Engineer: The target is an HTH domain-containing protein from Actinomycetota.
Target sequence: MEFKTVGRDRLARELLKSGPITASDLADCLGISAVAVRKHLDDMETKSLVESHEIAPFGPAKPKGRGRPARVYSLTSQGRDFFENQYQALAQDAVSFMASTYGNKVVKEFAMSRANEMLKKYGSKINQKQSVQEKVEVLSNSLSKDGFAATTEKGSGPTNTIQLCQHNCPIAHVAEKHPEFCDAELEAFNELLGVNVTRISTIANGGNICTSLVSTLSKNAVSSAQQHKEKK
Starting minibinder: SSRILRHARKVVKDNAGQYSDDDLAAAYRELEFMEKHIGDPKALERQMDRLHREADPNNDAIDIVYVMMKRAVPAQQ

The two are predicted to dock like this:
Amino acid sequence: MEFKTVGRDRLARELLKSGPITASDLADCLGISAVAVRKHLDDMETKSLVESHEIAPFGPAKPKGRGRPARVYSLTSQGRDFFENQYQALAQDAVSFMASTYGNKVVKEFAMSRANEMLKKYGSKINQKQSVQEKVEVLSNSLSKDGFAATTEKGSGPTNTIQLCQHNCPIAHVAEKHPEFCDAELEAFNELLGVNVTRISTIANGGNICTSLVSTLSKNAVSSAQQHKEKK
Amino acid sequence: SSRILRHARKVVKDNAGQYSDDDLAAAYRELEFMEKHIGDPKALERQMDRLHREADPNNDAIDIVYVMMKRAVPAQQ
């Protein structure tokens, strides 16, 4: 089994259960190195999601490590709100209810409704741009404002595709069980960008990142001046 | 045997309708190379270099397989 990378959610849930706790004890609970845990804790502390302080080495002391200060970590109020999201659980329940009661057709219609809202929300800024590259940059910025933590980078391949990467999926737990959401999102990307977009991986399907390849080939672009005319 | 190989095949298959027969055939040839050499990272790296020199720059389907080849080569850990 390869090394596992512990996500912030797993670490945060353990902090909720076991905090205040040392990085060493937290690493033991999670089954990973203390170095990896400290890296995550430092990042979370920078974002005010956790706080830390030193405790007396022999107060209500642990059996080992006596005589040395211990730095313990706990979630802040902001961290609890960020990681305890009861609305996510309710949304998951609502979609499951739709699927079980009315079938997957209703789930597809809801996913398409969300994609149409994305078209309305992002479309005007994207349409102000001329090149696919600029359009993908605007889309990435818009997605980041909505919690997807999106970035763009030139593809490393033999053509000029652009990688659109989403490092977070705010609806991953819903999308994991209901592929209609990732499918509808991809359709919206195709429409917003006016070129072929190919999904390589999604967080919902077990990837670390959502990756989409955006074509820059002119044969895949359709000008608005020609949208109602047949080619001859 | 590799999950990466099964995933690569699925991505190419699921997107086949977007590409011409010639573009898709080129992508399948590269997928077959990847399958044959999945245990040989240096062969995959040499093929990726070859694709940069020789692949049709108008064939986006090649980039699917290229990205999968890149993911199949171990990162420096």
């Amino acid at each position: 089994m390869e090394f596992k990378t512990v996500g912030r959610d797993r670490l945060a849930r353990e902090l909720l259960k076991s905090g205040p706790i040392t990085a060493s004890d937290l690493a033991d609970c999670l089954g990973i190195s203390a170095v990896a845990v400290r890296k995550h804790l430092d990042d979370m502390e920078t974002k005010s999601l956790v706080e830390s302080h030193e405790i007396a080495p022999f107060g209500p002391a642990k059996p080992k490590g006596r005589g040395r200060p211990a730095r313990v970590y706990s979630l802040t109020s902001q961290g609890r709100d960020f990681f305890e999201n009861q609305y996510q659980a309710l949304a998951q329940d609502a979609v499951s209810f739709m699927a079980s009661t009315y079938g997957n057709k209703v789930v597809k219609e809801f996913a398409m409704s969300r994609a149409n809202e994305m078209l309305k929300k992002y479309g005007s800024k994207i349409n102000q741009k001329q090149s696919v590259q600029e359009k993908v940059e605007v889309l990435s910025n818009s997605l980041s404002k909505d919690g997807f933590a999106a970035t763009t980078e030139k593809g490393s391949g033999p053509t000029n595709t652009i990688q659109l990467c989403q490092h977070n999926c705010p609806i991953a737990h819903v999308a994991e069980k209901h592929p209609e959401f990732c499918d509808a999102e991809l359709e919206a990307f195709n429409e917003l960008l006016g070129v072929n977009v190919t999904r390589i991986s999604t967080i919902a399907n077990g990837g670390n990142i959502c990756t989409s390849l955006v074509s820059t080939l002119s044969k895949n672009a359709v000008s608005s001046a020609q949208q109602h005319k047949e080619k001859k | 045997s590799s999950r990466i190989l099964r995933h690569a095949r699925k991505v190419v298959k699921d997107n086949a309708g977007q590409y011409s027969d010639d573009d898709l055939a080129a992508a399948y040839r590269e997928l077959e190379f990847m399958e044959k050499h999945i245990g040989d990272p240096k062969a995959l790296e040499r093929q990726m270099d070859r694709l940069h020199r020789e692949a049709d720059p108008n064939n986006d389907a090649i980039d699917i397989v290229y990205v999968m080849m890149k993911r199949a080569v171990p990162a420096q850990q």

Analyst: All structures and effects here are computed predictions, with no binding measurements behind them.

Engineer: Can I order D63N with R71K, both in binder helix 4, without losing binding?

Analyst: Yes, predicted binding holds steady, and the parent stays. N63 keeps the aspartate's hydrogen bonds to target T159 but loses the one to T161. K71 gives up arginine's bonds to target S201 and T211 and only grazes I200. Those lost bonds appear dispensable here.

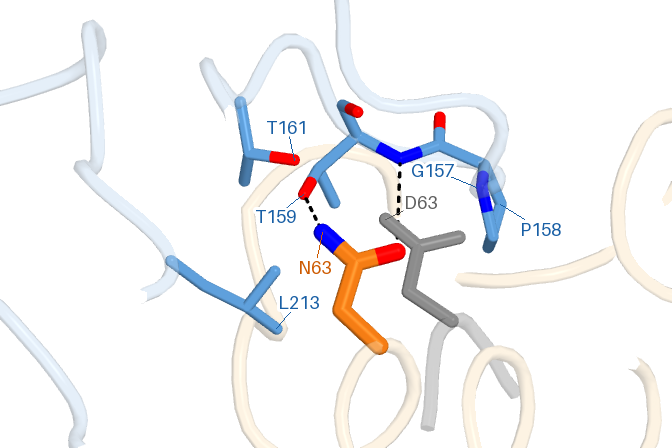
D63N beside target P158, T159 and T161, with the old side chain gray, the new one orange and target residues blue. Dashes in these pictures mark polar contacts in a single prediction; some don't hold up in repeat predictions, and the text doesn't count them.

Engineer: Would A55I, in the loop before helix 4, hurt binding?

Analyst: No real effect is predicted, so it isn't kept. Isoleucine rests on target P158, as alanine does. The binder's loop gains hydrogen bonds to target N160 while helix 4 loses contacts, which may amount to an even trade.

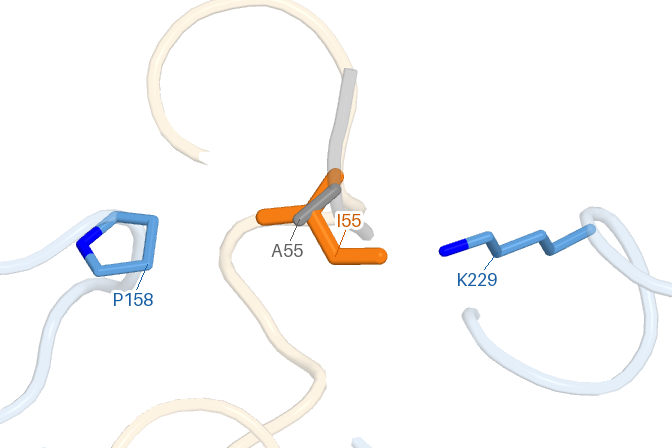
A55I with target P158 and K229, the old binder overlaid on the new pose.

Engineer: If the parent acquires I62P, which way does binding move?

Analyst: Sharply downward, the prediction says, with no reliable complex. I62 only brushes target P158, but it sits in helix 4. Proline lacks a backbone amide hydrogen and probably distorts this contact-bearing helix.

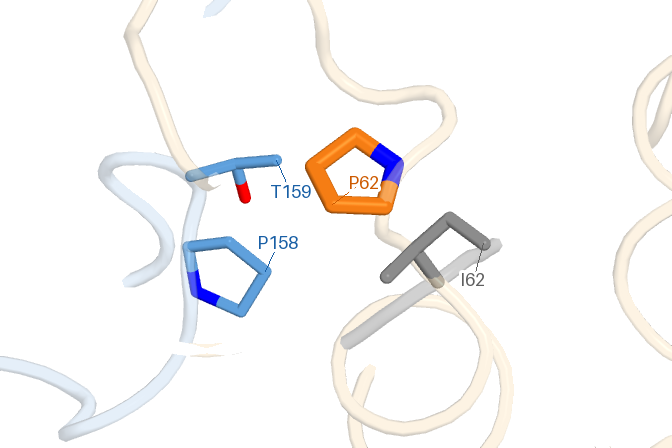
I62P near target P158 and T159, the variant overlaid on the earlier pose.

Engineer: With D56N in the binder's loop, is the complex more or less stable?

Analyst: About equally stable in the model, so the parent stands. Either residue just skims target T159, suggesting the charge matters little. Loop bonds to target N160 appear, while some packing on S156 and P158 goes.

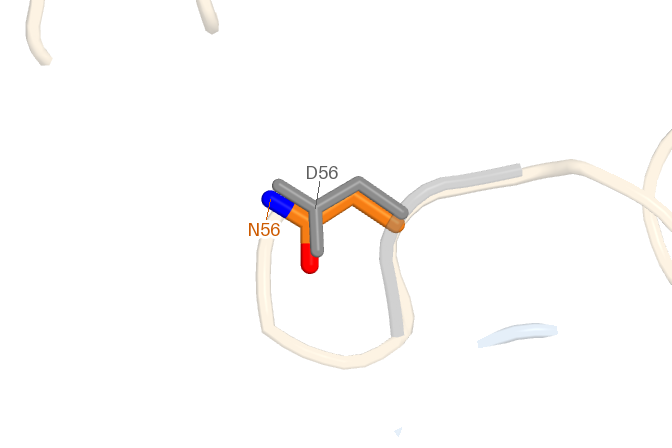
D56N, with the old binder overlaid on the new pose.

Engineer: Would P57M with Y66R help or hurt the interaction?

Analyst: The pair is predicted to hurt badly, leaving no dependable pose. Loop residue P57 has only glancing contacts, whereas Y66 in helix 4 lies against target S156, G157 and P158 and hydrogen-bonds to the S156 backbone. Losing that ring is a plausible cause, but so is loosening the loop.

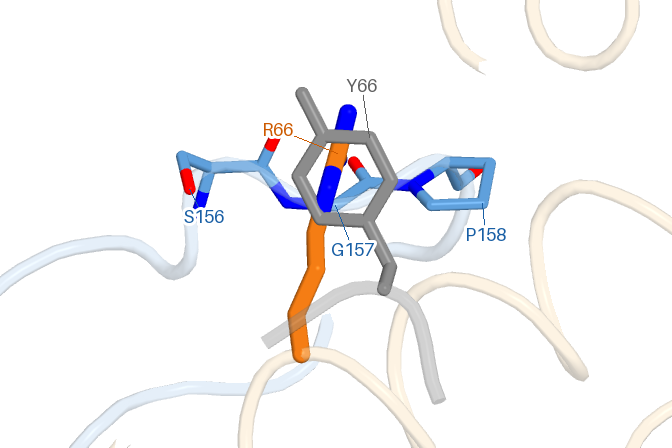
Y66R near target S156, G157 and P158, the variant overlaid on the earlier pose.

Engineer: How would R71V change engagement with the target?

Analyst: Predicted engagement is essentially unchanged, and we keep the parent. Valine makes no lasting contact where arginine bonds to target S201 and T211. Some packing elsewhere goes too, yet the design again manages without those bonds.

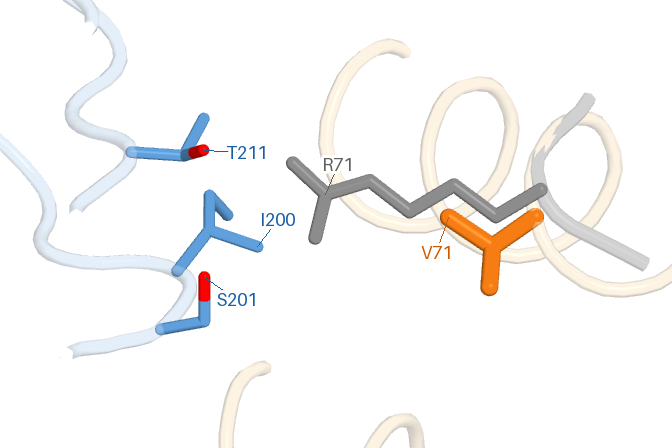
R71V beside target I200, S201 and T211.

Engineer: Is R53K with N59P safe to order?

Analyst: No, predicted binding drops. Position 53 in helix 3 stays clear of the target either way. In the loop, N59 grazes target T159, while proline settles against S215 and L217. However, binder D60 and D63 lose their bonds to target S215 and T161. Proline may shift the start of helix 4, though its effect isn't isolated.

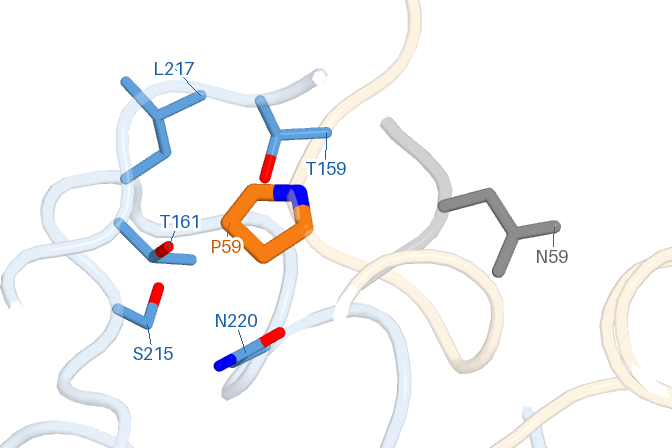
N59P near target T159, S215 and L217, the old binder overlaid on the new pose.

Engineer: Would Q18F, in helix 1, hurt how the binder sticks?

Analyst: No, it's predicted to help, and this design becomes the parent. Glutamine hardly reaches target N196 and T198, whereas phenylalanine packs against N196 and Q227. A broad ring can lie against polar side chains, which may explain the gain. Binder N15 also picks up a hydrogen bond to target T198 as Y19 loses one.

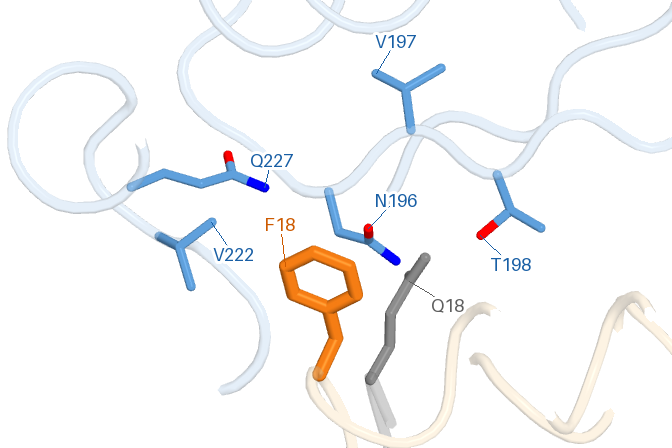
Q18F with target N196, T198 and Q227.

Engineer: Suppose this parent takes Y66I. Where does binding go?

Analyst: Downward, by the prediction, so tyrosine stays. Isoleucine still covers target G157 and P158 and also touches S156, but binder D63 loses its bond to the T159 backbone. A flat ring probably fits this glycine-proline stretch better than a branched side chain does.

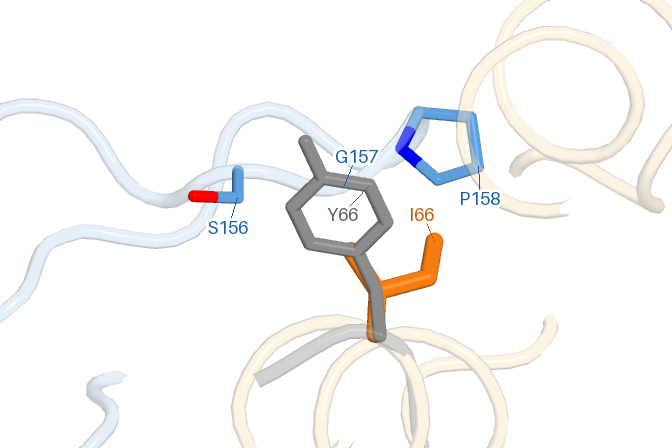
Y66I against target S156, G157 and P158.

Engineer: Would R9K with N59R make the complex more or less stable?

Analyst: More stable, as modelled, and both changes carry forward. Position 9 in helix 1 has no persistent target contact before or after. R59 skims target T159, as asparagine does, and now L217. Binder D60 and I62 gain packing on T159, although the N15 bond to target T198 goes. The benefit may be indirect, and neither change can claim it alone.

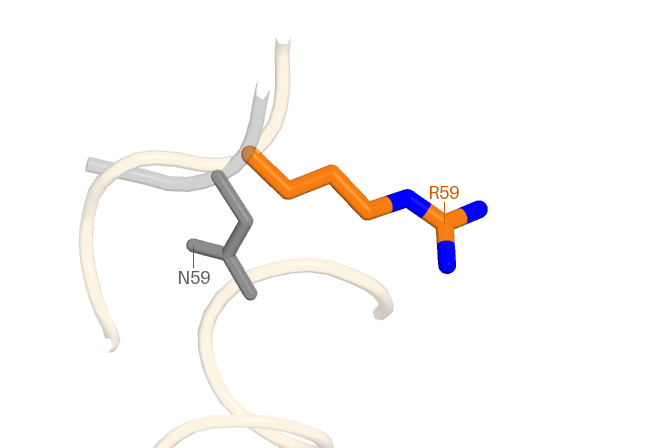
The binder's N59R change in close-up.

Engineer: Does R71Y help or hurt?

Analyst: It's predicted to hurt, so arginine stays. Tyrosine packs on target I200 and keeps a bond to T211 but not S201, while binder Y19 loses a bond to target N196. Since valine is tolerated in an earlier parent, a rigid ring nudging the binder seems a likelier cause than the missing S201 bond.

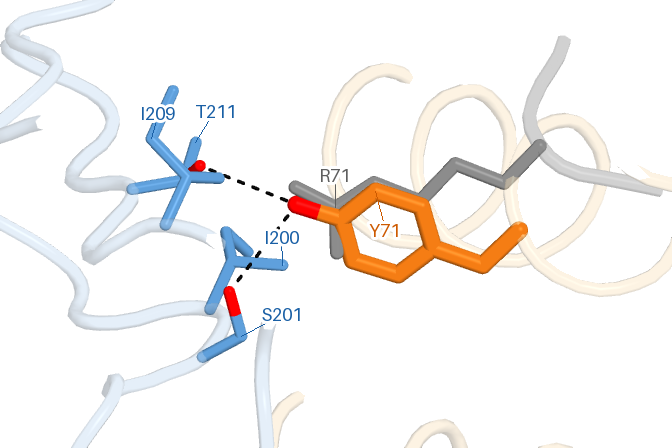
R71Y with target I200, S201 and T211.

Engineer: What do G17E and S20G together do to engagement?

Analyst: They weaken it greatly in the prediction, and no trustworthy pose remains. G17 in helix 1 lightly touches target V222, S223 and Q226, while loop residue S20 has no regular contact. Glutamate might crowd that spot, or glycine might loosen the loop; the contacts don't settle it.

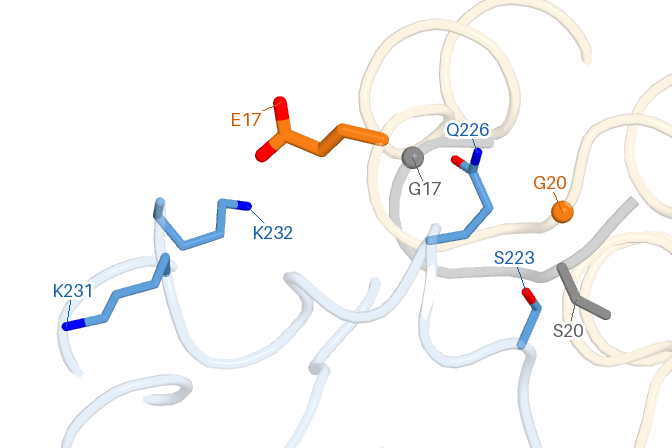
G17E and S20G, with target S223, Q226, K231 and K232.

Engineer: Can I order V11L, in helix 1, without worrying about binding?

Analyst: Yes, binding is expected to improve, making this the new parent. Valine only grazes target T198, R199 and I200, while the longer leucine packs on T198. Binder N15 gains bonds to target N196 and T198, and Y19 packs on N196. Helix 1 seems to seat better, despite lost contacts with target I200 and T211.

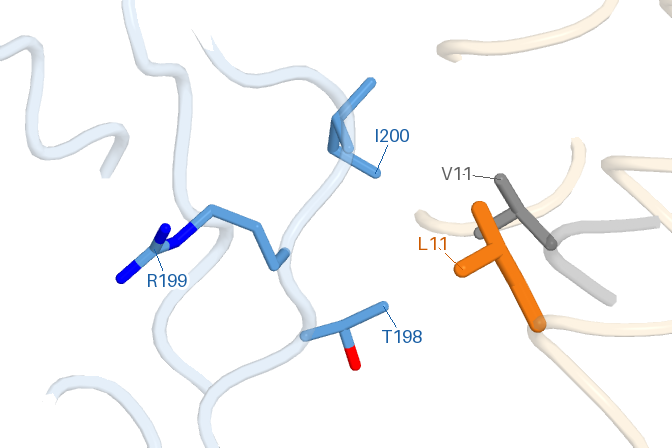
V11L beside target T198, R199 and I200.

Engineer: Would R59V hurt binding?

Analyst: Yes, it's predicted to, so R59 stays. Valine still skims target T159 but no longer L217. Some contacts appear elsewhere, but binder L11, Y19 and D60 lose packing on target T198, N196 and T159, respectively. Position 59 may act through the loop's shape more than through direct contact.

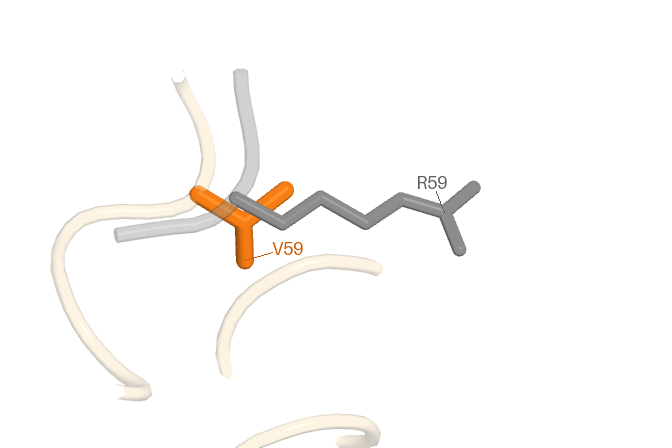
The binder's R59V change in close-up.

Engineer: And if the parent picks up Y66T, which way does binding go?

Analyst: Steeply downward in the model, with no credible complex. Threonine is small and branched, and probably cannot cover target G157 and P158 as tyrosine does. That fits the loss with isoleucine.

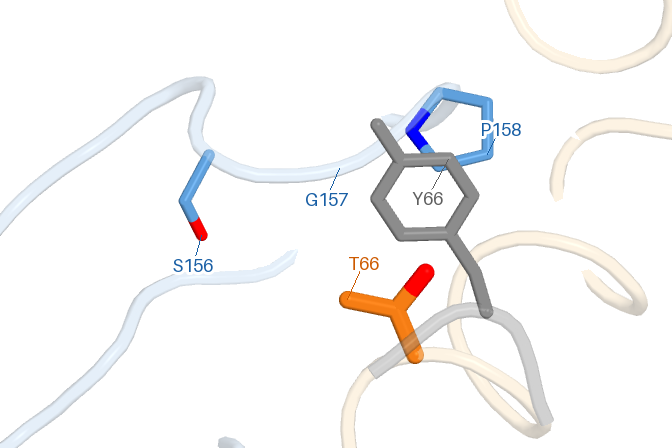
Y66T near target S156, G157 and P158, the variant overlaid on the earlier pose.

Engineer: Which design comes out best overall?

Analyst: The one carrying R9K, V11L, Q18F and N59R. Its predicted binding is far better than the start's, with a confidently modelled interface.
Final sequence: SSRILRHAKKLVKDNAGFYSDDDLAAAYRELEFMEKHIGDPKALERQMDRLHREADPNRDAIDIVYVMMKRAVPAQQ

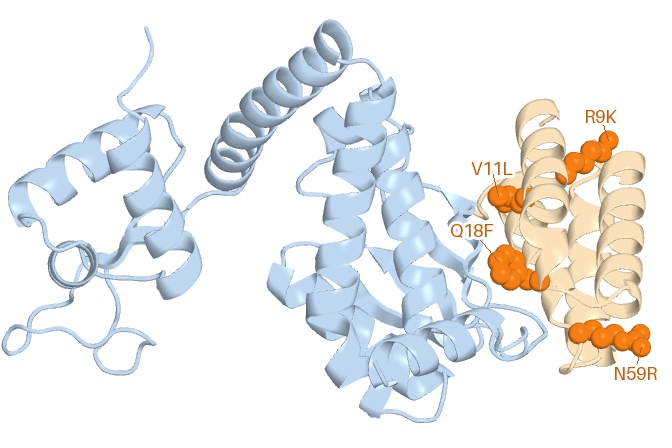
The final complex, target pale blue and binder pale orange, with side chains that differ from the start as orange spheres.

Engineer: So what does this target want from a binder?

Analyst: The predictions favor covering two patches. Around target N196 and T198, they favor larger nonpolar side chains at binder L11 and F18, with N15 and Y19 supplying hydrogen bonds. Along target G157 to T161, they favor the ring of Y66, while D60 and D63 provide polar contacts; asparagine is tolerated at 63 alongside R71K. Binder I64 and V67 add packing on target T198, I200 and L213, though neither is varied here.

Arginine beats valine at binder position 59, and position 71 tolerates lysine or valine in the starting design. The predictions disfavor tyrosine at 71, proline at 62 and branched replacements for Y66, along with the pairs P57M with Y66R, R53K with N59P, and G17E with S20G.